Antibody Fv design against cob(I)yrinic acid a,c-diamide adenosyltransferase

Target sequence: MEKINLELAKKVIAGAEKEAGNIGVQMVISVMDDGGNLVATHRMDDAWLASVDIARNKAWTAVALKMPTSNLEEATVPNAELWGLNTTNQGKIVVFGGGFPLEKDGKIVGAVGVSGGAVPQDVQVAQAAVDTFNAEK

Starting Fv, numbered sequentially along each chain: VH: EVQLVQSGAEVKKPGSSVKVSCKASGYTFNDYIISWVRQAPGQGLEWMGEIVPISGTTYYAQKFQGRVTITADESTSTAYMELSSLRSEDTAVYYCARSDYSRPGVLEYWGQGTLVTVSS VL: NFMLTQPHSVSESPGKTVTISCTRSSGSILKNLVQWYQQRPGSAPTTVIYRFTNRPSGVPDRFSGSIDSSSNSASLTISGLKTEDEADYYCQSYDYQTVYTVFGGGTKLTVL

This is the structural model for those sequences.
């Protein structure tokens, strides 16, 4: 599979929604393709409105930087080398966890982003999306 | 103060099973991942698997798939690792370790270790 | 999917500096962040570096981590060696795609 299609994106999001339900947190889950184009976004009922943008940008950041967004945490605090990274790209770069690349055969084919809780909760739900992708790809 | 306290040393016969416990304190148990790592005498560290306690989701190293079962009990703040069909090669110190969801794979706190000896 | 390779042993005199390498077999070292653990005989490992360069509270600043992308490796450097630094050292990475932890083979540090 070279690109994520809508059918797969919906399955990935359903896996994330199941985990969000397990932990009792309302989330926004976004899936992007390898070009950083939005494929699908679900906002669970009552999830924060701000999380629509944040989840989308976590997915964008993960594909654009080819890494989990949690990897950026220590490098982007005050006095660290990449302080201010989150102000580039018109503010699209999210420097805290909840975004993961989606990979097949060593190649990034898209990304998922999750927002709606504390950062550890967002990462947990995003990992469930990755797990679902790996089971379905 | 975060602590992971493991059950005591065990001597087992080949073909049997062992279940090692890891009791957590000083934090909210369901908020963190518990990993299991073993170390045979004179050998390096070998990751066995981990559990997400709130959902019960587990991940296992392929080498142990089918022989290892990792579980968690929130009511006692305790994780368990059970290894079945024991062989002499399974003689090792078994560690539990905790990681933060926001720093996946970073093993921040370690239990004291549990020696499991498999001999006849 | 990938292996981390460390030298089997290193030795150096008190007061000197030692560097322990951790080379990744496939894919970029930058893809998955590297941790370093110290293990003294009979004891559980403890974290001395996480995410390439960060020291946990209580770890002396003579412990440092670095990356060399050209050799596809991470390194642990211990300056001002003390006899208490004699231990086994393990590097480690996490593969978020398969949810799998990879340890290096370990390096025995001897302080002469």
């Amino acid at each position: 599979m070279e690109k994520i299609n809508l059918e797969l994106a919906k399955k990935v999001i359903a896996g994330a929604e199941k985990e969000a339900g397990n932990i009792g947190v309302q989330m926004v889950i976004s899936v992007m393709d390898d070009g950083g184009n939005l494929v699908a976004t679900h906002r669970m009922d009552d999830a924060w409105l701000a999380s629509v943008d944040i989840a989308r940008n976590k997915a964008w950041t993960a594909v654009a930087l080819k890494m989990p967004t949690s990897n950026l945490e220590e490098a982007t605090v005050p006095n660290a080398e990449l302080w201010g990274l989150n102000t580039t790209n018109q503010g699209k770069i999210v420097v805290f966890g909840g975004g993961f690349p989606l990979e097949k055969d060593g190649k990034i084919v898209g990304a998922v982003g999750v927002s709606g809780g504390a950062v550890p909760q967002d990462v947990q739900v995003a990992q469930a999306a990755v797990d679902t992708f790996n089971a379905e790809k | 103060e975060v602590q992971l306290v493991q059950s005591g040393a065990e001597v087992k016969k080949p073909g049997s099973s062992v279940k090692v416990s890891c009791k957590a304190s000083g934090y909210t148990f369901n908020d963190y991942i518990i990993s299991w790592v073993r170390q045979a005498p004179g050998q390096g560290l070998e990751w066995m698997g981990e559990i997400v306690p709130i959902s019960g989701t587990t991940y296992y190293a392929q080498k142990f798939q089918g022989r290892v079962t990792i579980t968690a009990d929130e009511s006692t703040s305790t994780a368990y690792m059970e290894l079945s069909s024991l062989r002499s090669e399974d003689t090792a110190v078994y560690y539990c370790a905790r990681s933060d969801y926001s720093r996946p794979g970073v093993l921040e706190y370690w239990g004291q270790g549990t020696l499991v000896t498999v001999s006849s | 999917n990938f292996m981390l390779t460390q030298p089997h042993s290193v030795s150096e005199s008190p007061g000197k500096t030692v560097t322990i390498s951790c080379t990744r077999s496939s894919g970029s070292i930058l893809k998955n962040l590297v941790q370093w653990y110290q293990q003294r005989p009979g004891s559980a490992p403890t974290t001395v570096i996480y995410r390439f360069t960060n020291r946990p509270s209580g770890v002396p600043d003579r412990f440092s981590g670095s990356i060399d992308s050209s050799s596809n490796s991470a390194s642990l450097t211990i300056s001002g060696l003390k006899t208490e630094d004699e231990a086994d050292y393990y590097c480690q990475s996490y593969d978020y795609q398969t949810v799998y932890t990879v340890f290096g083979g370990g390096t025995k540090l001897t302080v002469l």

All structures and binding changes here came from a model's predictions of each variant's interface, and none was measured.

Round 1. The swap was Y to T at position 96 of VL. The tyrosine had rested against target P68, F100 and P101, hydrogen bonding to E103 and, through its backbone, to Q127. The variant was a far poorer predicted binder and was dropped. It could not be placed reliably on the target, probably because threonine was too small to cover that nonpolar patch.

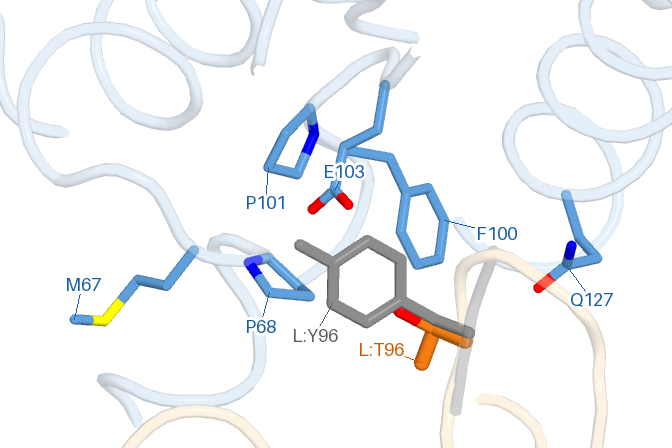
VL Y to T at position 96, with the old side chain gray, the new one orange and target residues, including P68, F100 and P101, blue. Each close-up shows one of several predicted models, with close polar atoms joined by dashes; the text goes by what most predictions agree on, which may be fewer bonds.

Round 2. Y to F at position 59 of VH was paired with R to V at position 51 of VL. VH Y59 had touched and hydrogen bonded to target D131, while VL R51 had formed salt bridges with target E73 and E74 and bonded to the S70 backbone. Predicted binding was far poorer, so the incumbent stayed. No dependable complex emerged. Both swaps removed polar groups facing acidic residues, and either could have been responsible.

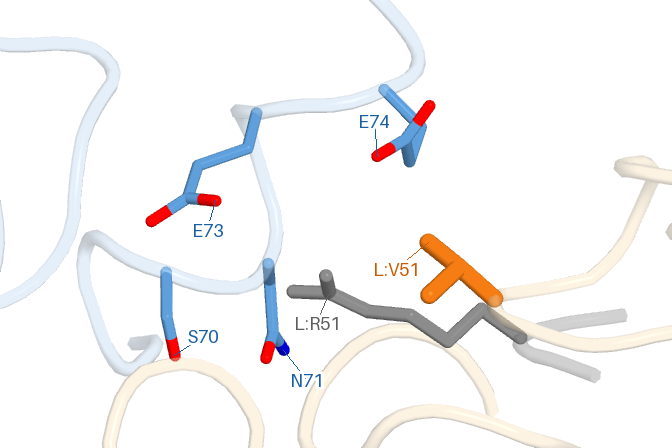
VL R to V at position 51, beside target S70, E73 and E74.

Round 3. VL took two swaps, L to N at position 33 and Q to K at position 97. The leucine had contacted target N71, and the glutamine had hydrogen bonded to the backbone of target P101 and E103 and, by its own backbone, to N134. This far poorer predicted binder was discarded. Its placement was uncertain, leaving no contacts to show whether lost leucine packing or a poorly fitting lysine mattered more.

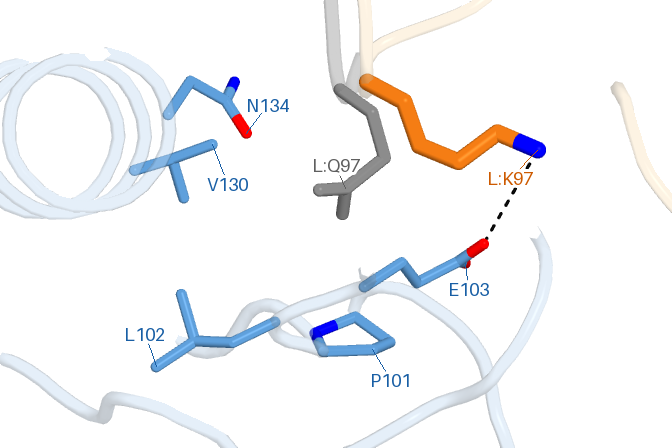
VL Q to K at position 97, near target P101, E103 and N134.

Round 4. R to Y at position 103 of VH came with Y to F at position 94 of VL. The arginine had made a salt bridge with target E74, and VL Y94 had only grazed target Q127. The pair gave a much poorer predicted binder than the incumbent, which remained. The model found no convincing binding position. Losing a positive charge beside an acidic surface was a plausible cause, though this round did not separate the swaps.

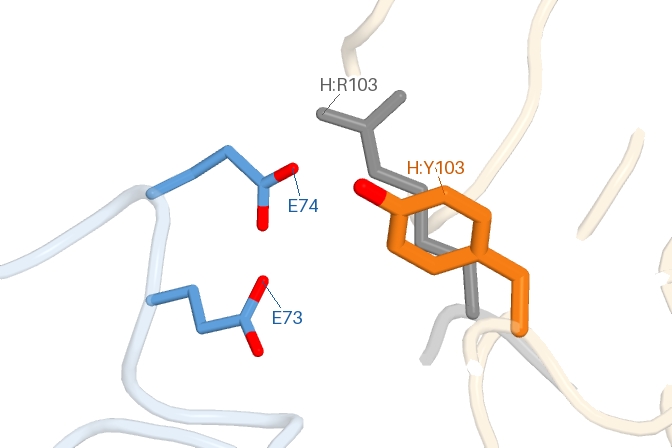
VH R to Y at position 103, with target E73 and E74.

Round 5. The swaps were Y to K at position 59 of VH and Y to F at position 96 of VL. These tyrosines had hydrogen bonded to target D131 and E103, respectively, besides packing against the surface. The result, a poorer predicted binder, was not kept. VH K59 found no lasting partner. VL F96 retained the contacts with target P68, F100, P101 and Q127 but lost the E103 bond. A ring apparently sufficed for that packing, and the cost could have arisen at either site.

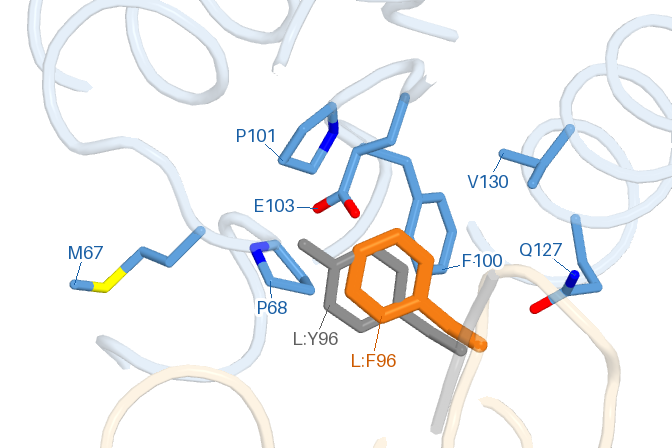
VL Y to F at position 96, with target P68, F100, P101 and E103.

Round 6. Q to S at position 97 of VL replaced the amide that had reached the backbone of target P101 and E103. Predicted binding was essentially unchanged, and the incumbent kept its glutamine. Serine lost those two bonds but still lay against target E103 and kept the backbone bond to N134, suggesting that the amide's bonds were dispensable here.

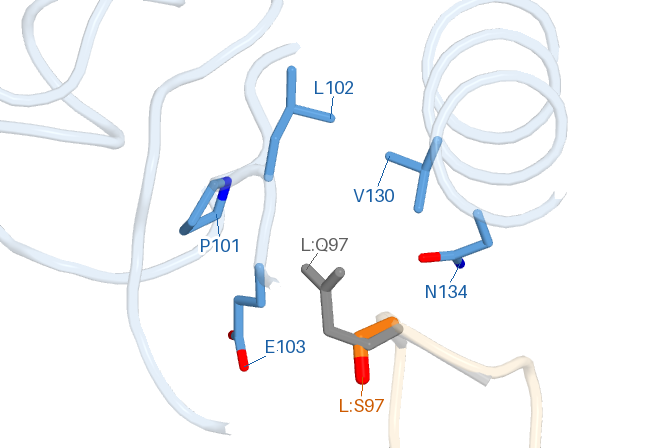
VL Q to S at position 97, near target P101, E103 and N134.

Round 7. Q to A at position 97 of VL replaced the same glutamine, with its contacts to target P101, E103 and N134. Alanine made a poorer predicted binder and was set aside. Only the backbone bond to N134 survived. The comparison with serine suggested that contact with E103, or some side-chain polarity, was useful.

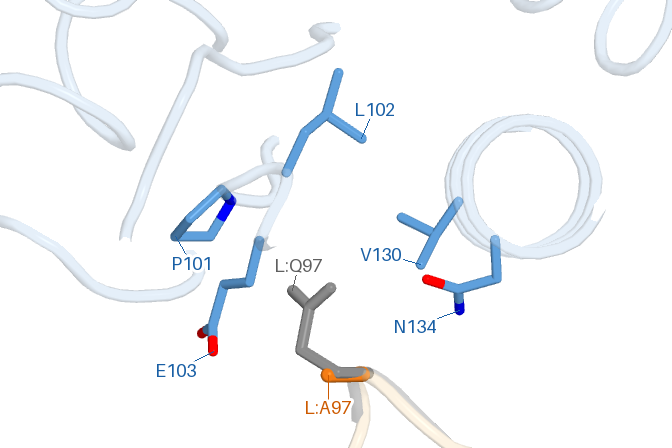
VL Q to A at position 97, near target P101, E103 and N134.

Round 8. P to N at position 104 of VH accompanied I to L at position 29 of VL. The proline had brushed target S70 and V123, and the isoleucine had made no consistent contact. The variant was a better predicted binder and became the incumbent. Neither new residue engaged the target steadily, but other contacts shifted. VH Y101 gained a hydrogen bond to target E73 and traded packing on Q124 for V119, and the VH S102 backbone bonded to target S70. VL R51 let go of target S70 and E73. The loops may have resettled, though neither swap could be credited alone.

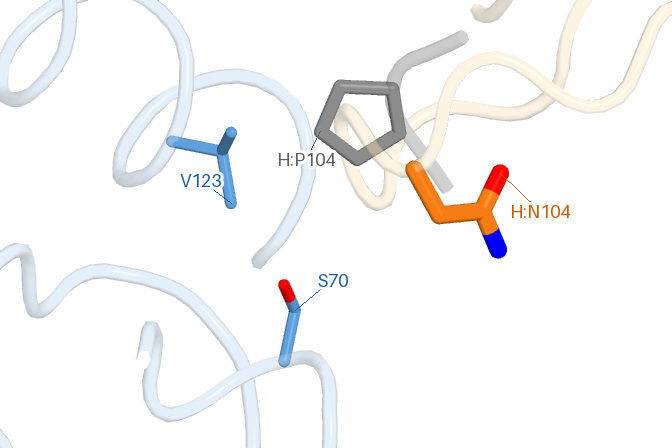
VH P to N at position 104, with target S70 and V123.

Round 9. S to N at position 55 of VH was combined with Q to S at position 97 of VL. VH S55 had hydrogen bonded to target E19, and VL Q97 had contacted target P101, E103 and N134. The incumbent held, as this was a far poorer predicted binder. No trustworthy pose was obtained. Since the VL swap had been tolerated in round 6, suspicion fell on the bulkier asparagine near target E19, although the background had changed too.

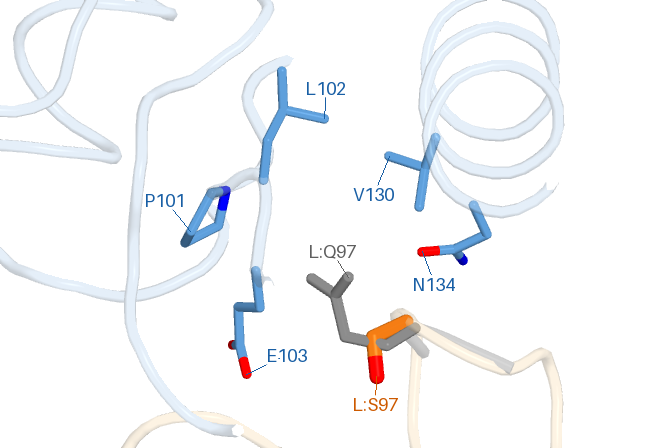
VL Q to S at position 97, alongside target P101, E103 and N134.

Round 10. The swaps were I to M at position 54 of VH and K to I at position 31 of VL. VH I54 had leaned on target I23, and VL K31 had formed a salt bridge with target E103. A better predicted binder resulted, and both swaps were carried forward. VH M54 kept target I23 and also reached P120, Q121 and Q124, whereas VL I31 only skimmed target E103 and G106. New hydrogen bonds joined VH S55 to target Q124 and VL Q97 to target N134. The longer, flexible methionine may have outweighed the lost salt bridge, but neither swap was tested alone.

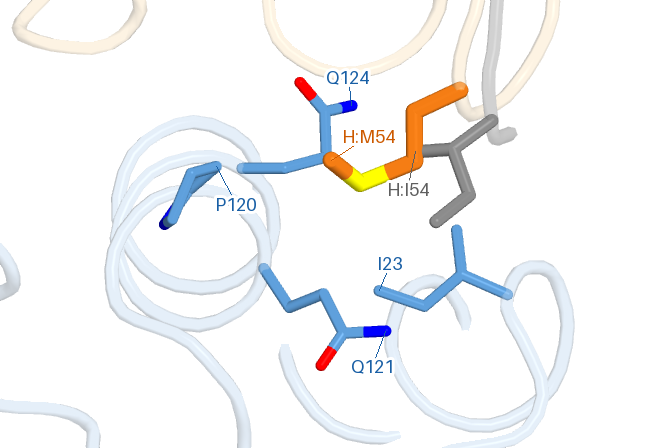
VH I to M at position 54, with target I23, P120, Q121 and Q124.

Round 11. V to P at position 106 of VH changed a residue with no persistent target contact. This made a better predicted binder, which took over as incumbent. Proline also stayed off the target, yet hydrogen bonds appeared from VH T57, Y59 and N104 to target E19, Q124 and N71, respectively. VH M54 and S55 lost their contacts with target Q124, and VH S102 lost its bond to target S70. Proline restricts the backbone, so it probably acted through the shape of CDR-H3.

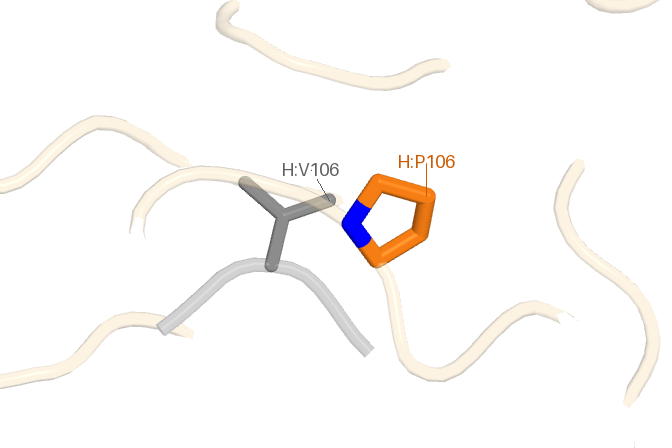
VH V to P at position 106, with no target residue near enough to draw.

Round 12. VH received N to S at position 104 and L to F at position 107. The asparagine had hydrogen bonded to target N71 and the S70 backbone, while the leucine had no regular target partner. Predicted binding was poorer, and neither swap was retained. VH S104 made only glancing contact and VH F107 nothing steady. Among other shifts, VH S55 gained bonds to target N22 and Q124, VH Y59 and R103 lost theirs to Q124, and VL R51 lost its salt bridge to target E74. Serine may have been too short, or phenylalanine may have disturbed the loop.

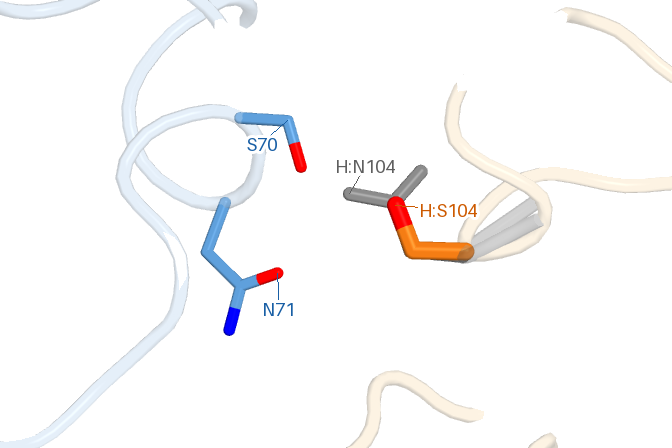
VH N to S at position 104, beside target S70 and N71.

Round 13. The swap was Y to H at position 59 of VH, where tyrosine had hydrogen bonded to target Q124 and D131 and packed against the latter. Histidine gave a poorer predicted binder, leaving the incumbent in place. It kept only the D131 bond, probably because its shorter reach could not span both partners. Elsewhere, VH S55 replaced VH R103 in bonding to target Q124, VL Y50 lost a bond to target E74, and VL Q97 gained one to the target E103 backbone.

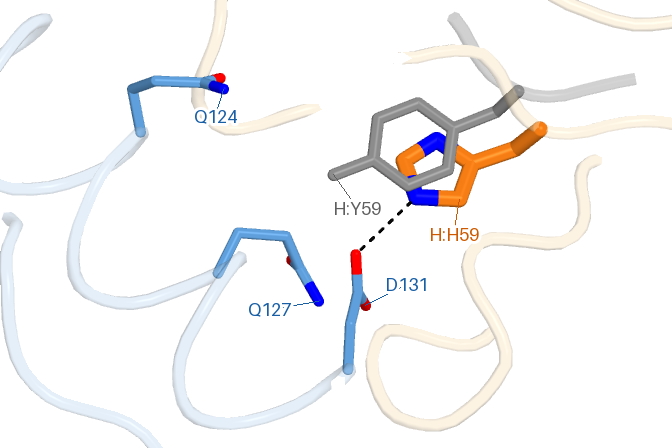
VH Y to H at position 59, with target Q124, Q127 and D131.

Round 14. R to Y at position 103 of VH was made alone, removing an arginine that by then hydrogen bonded to target Q124. The variant was rejected as a far poorer predicted binder. As in round 4, it had no reliable placement, suggesting that a rigid, neutral ring could not stand in for the long, charged arginine.

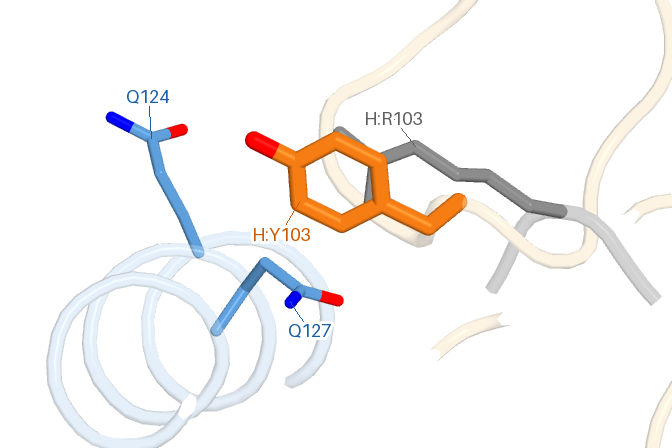
VH R to Y at position 103, near target Q124 and Q127.

The best design was the incumbent from round 11, a far better predicted binder than the start. It carried VH M54, N104 and P106 with VL L29 and I31.

Final Fv: VH: EVQLVQSGAEVKKPGSSVKVSCKASGYTFNDYIISWVRQAPGQGLEWMGEIVPMSGTTYYAQKFQGRVTITADESTSTAYMELSSLRSEDTAVYYCARSDYSRNGPLEYWGQGTLVTVSS VL: NFMLTQPHSVSESPGKTVTISCTRSSGSLLINLVQWYQQRPGSAPTTVIYRFTNRPSGVPDRFSGSIDSSSNSASLTISGLKTEDEADYYCQSYDYQTVYTVFGGGTKLTVL

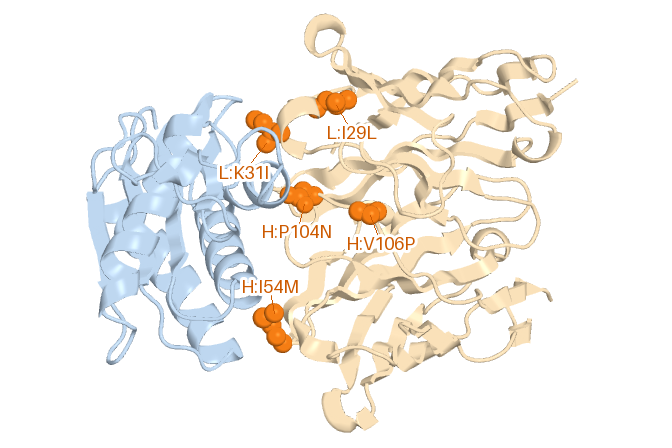
The whole final complex, with the target pale blue, the binder pale orange and side chains that differ from the start as orange spheres.

The predictions favored an aromatic ring, VL Y96, over target P68, F100 and P101, with glutamine or serine beside it at VL 97. They also favored polar partners for the target's acidic residues: VH Y59 at D131, VH S55 and T57 at E19, VH Y101 at E73 and VL R51 at E74. In CDR-H3 they preferred arginine at VH 103 and proline at VH 106. Flexible, nonpolar VH M54 against target I23 and P120, and the VH N104 amide at target S70 and N71, belonged to favored pairs of swaps. The single swaps to avoid were threonine at VL 96, alanine at VL 97, histidine at VH 59 and tyrosine at VH 103. Replacing VL R51, VL L33 or VH S55 also looked risky, though each was tried only alongside another swap.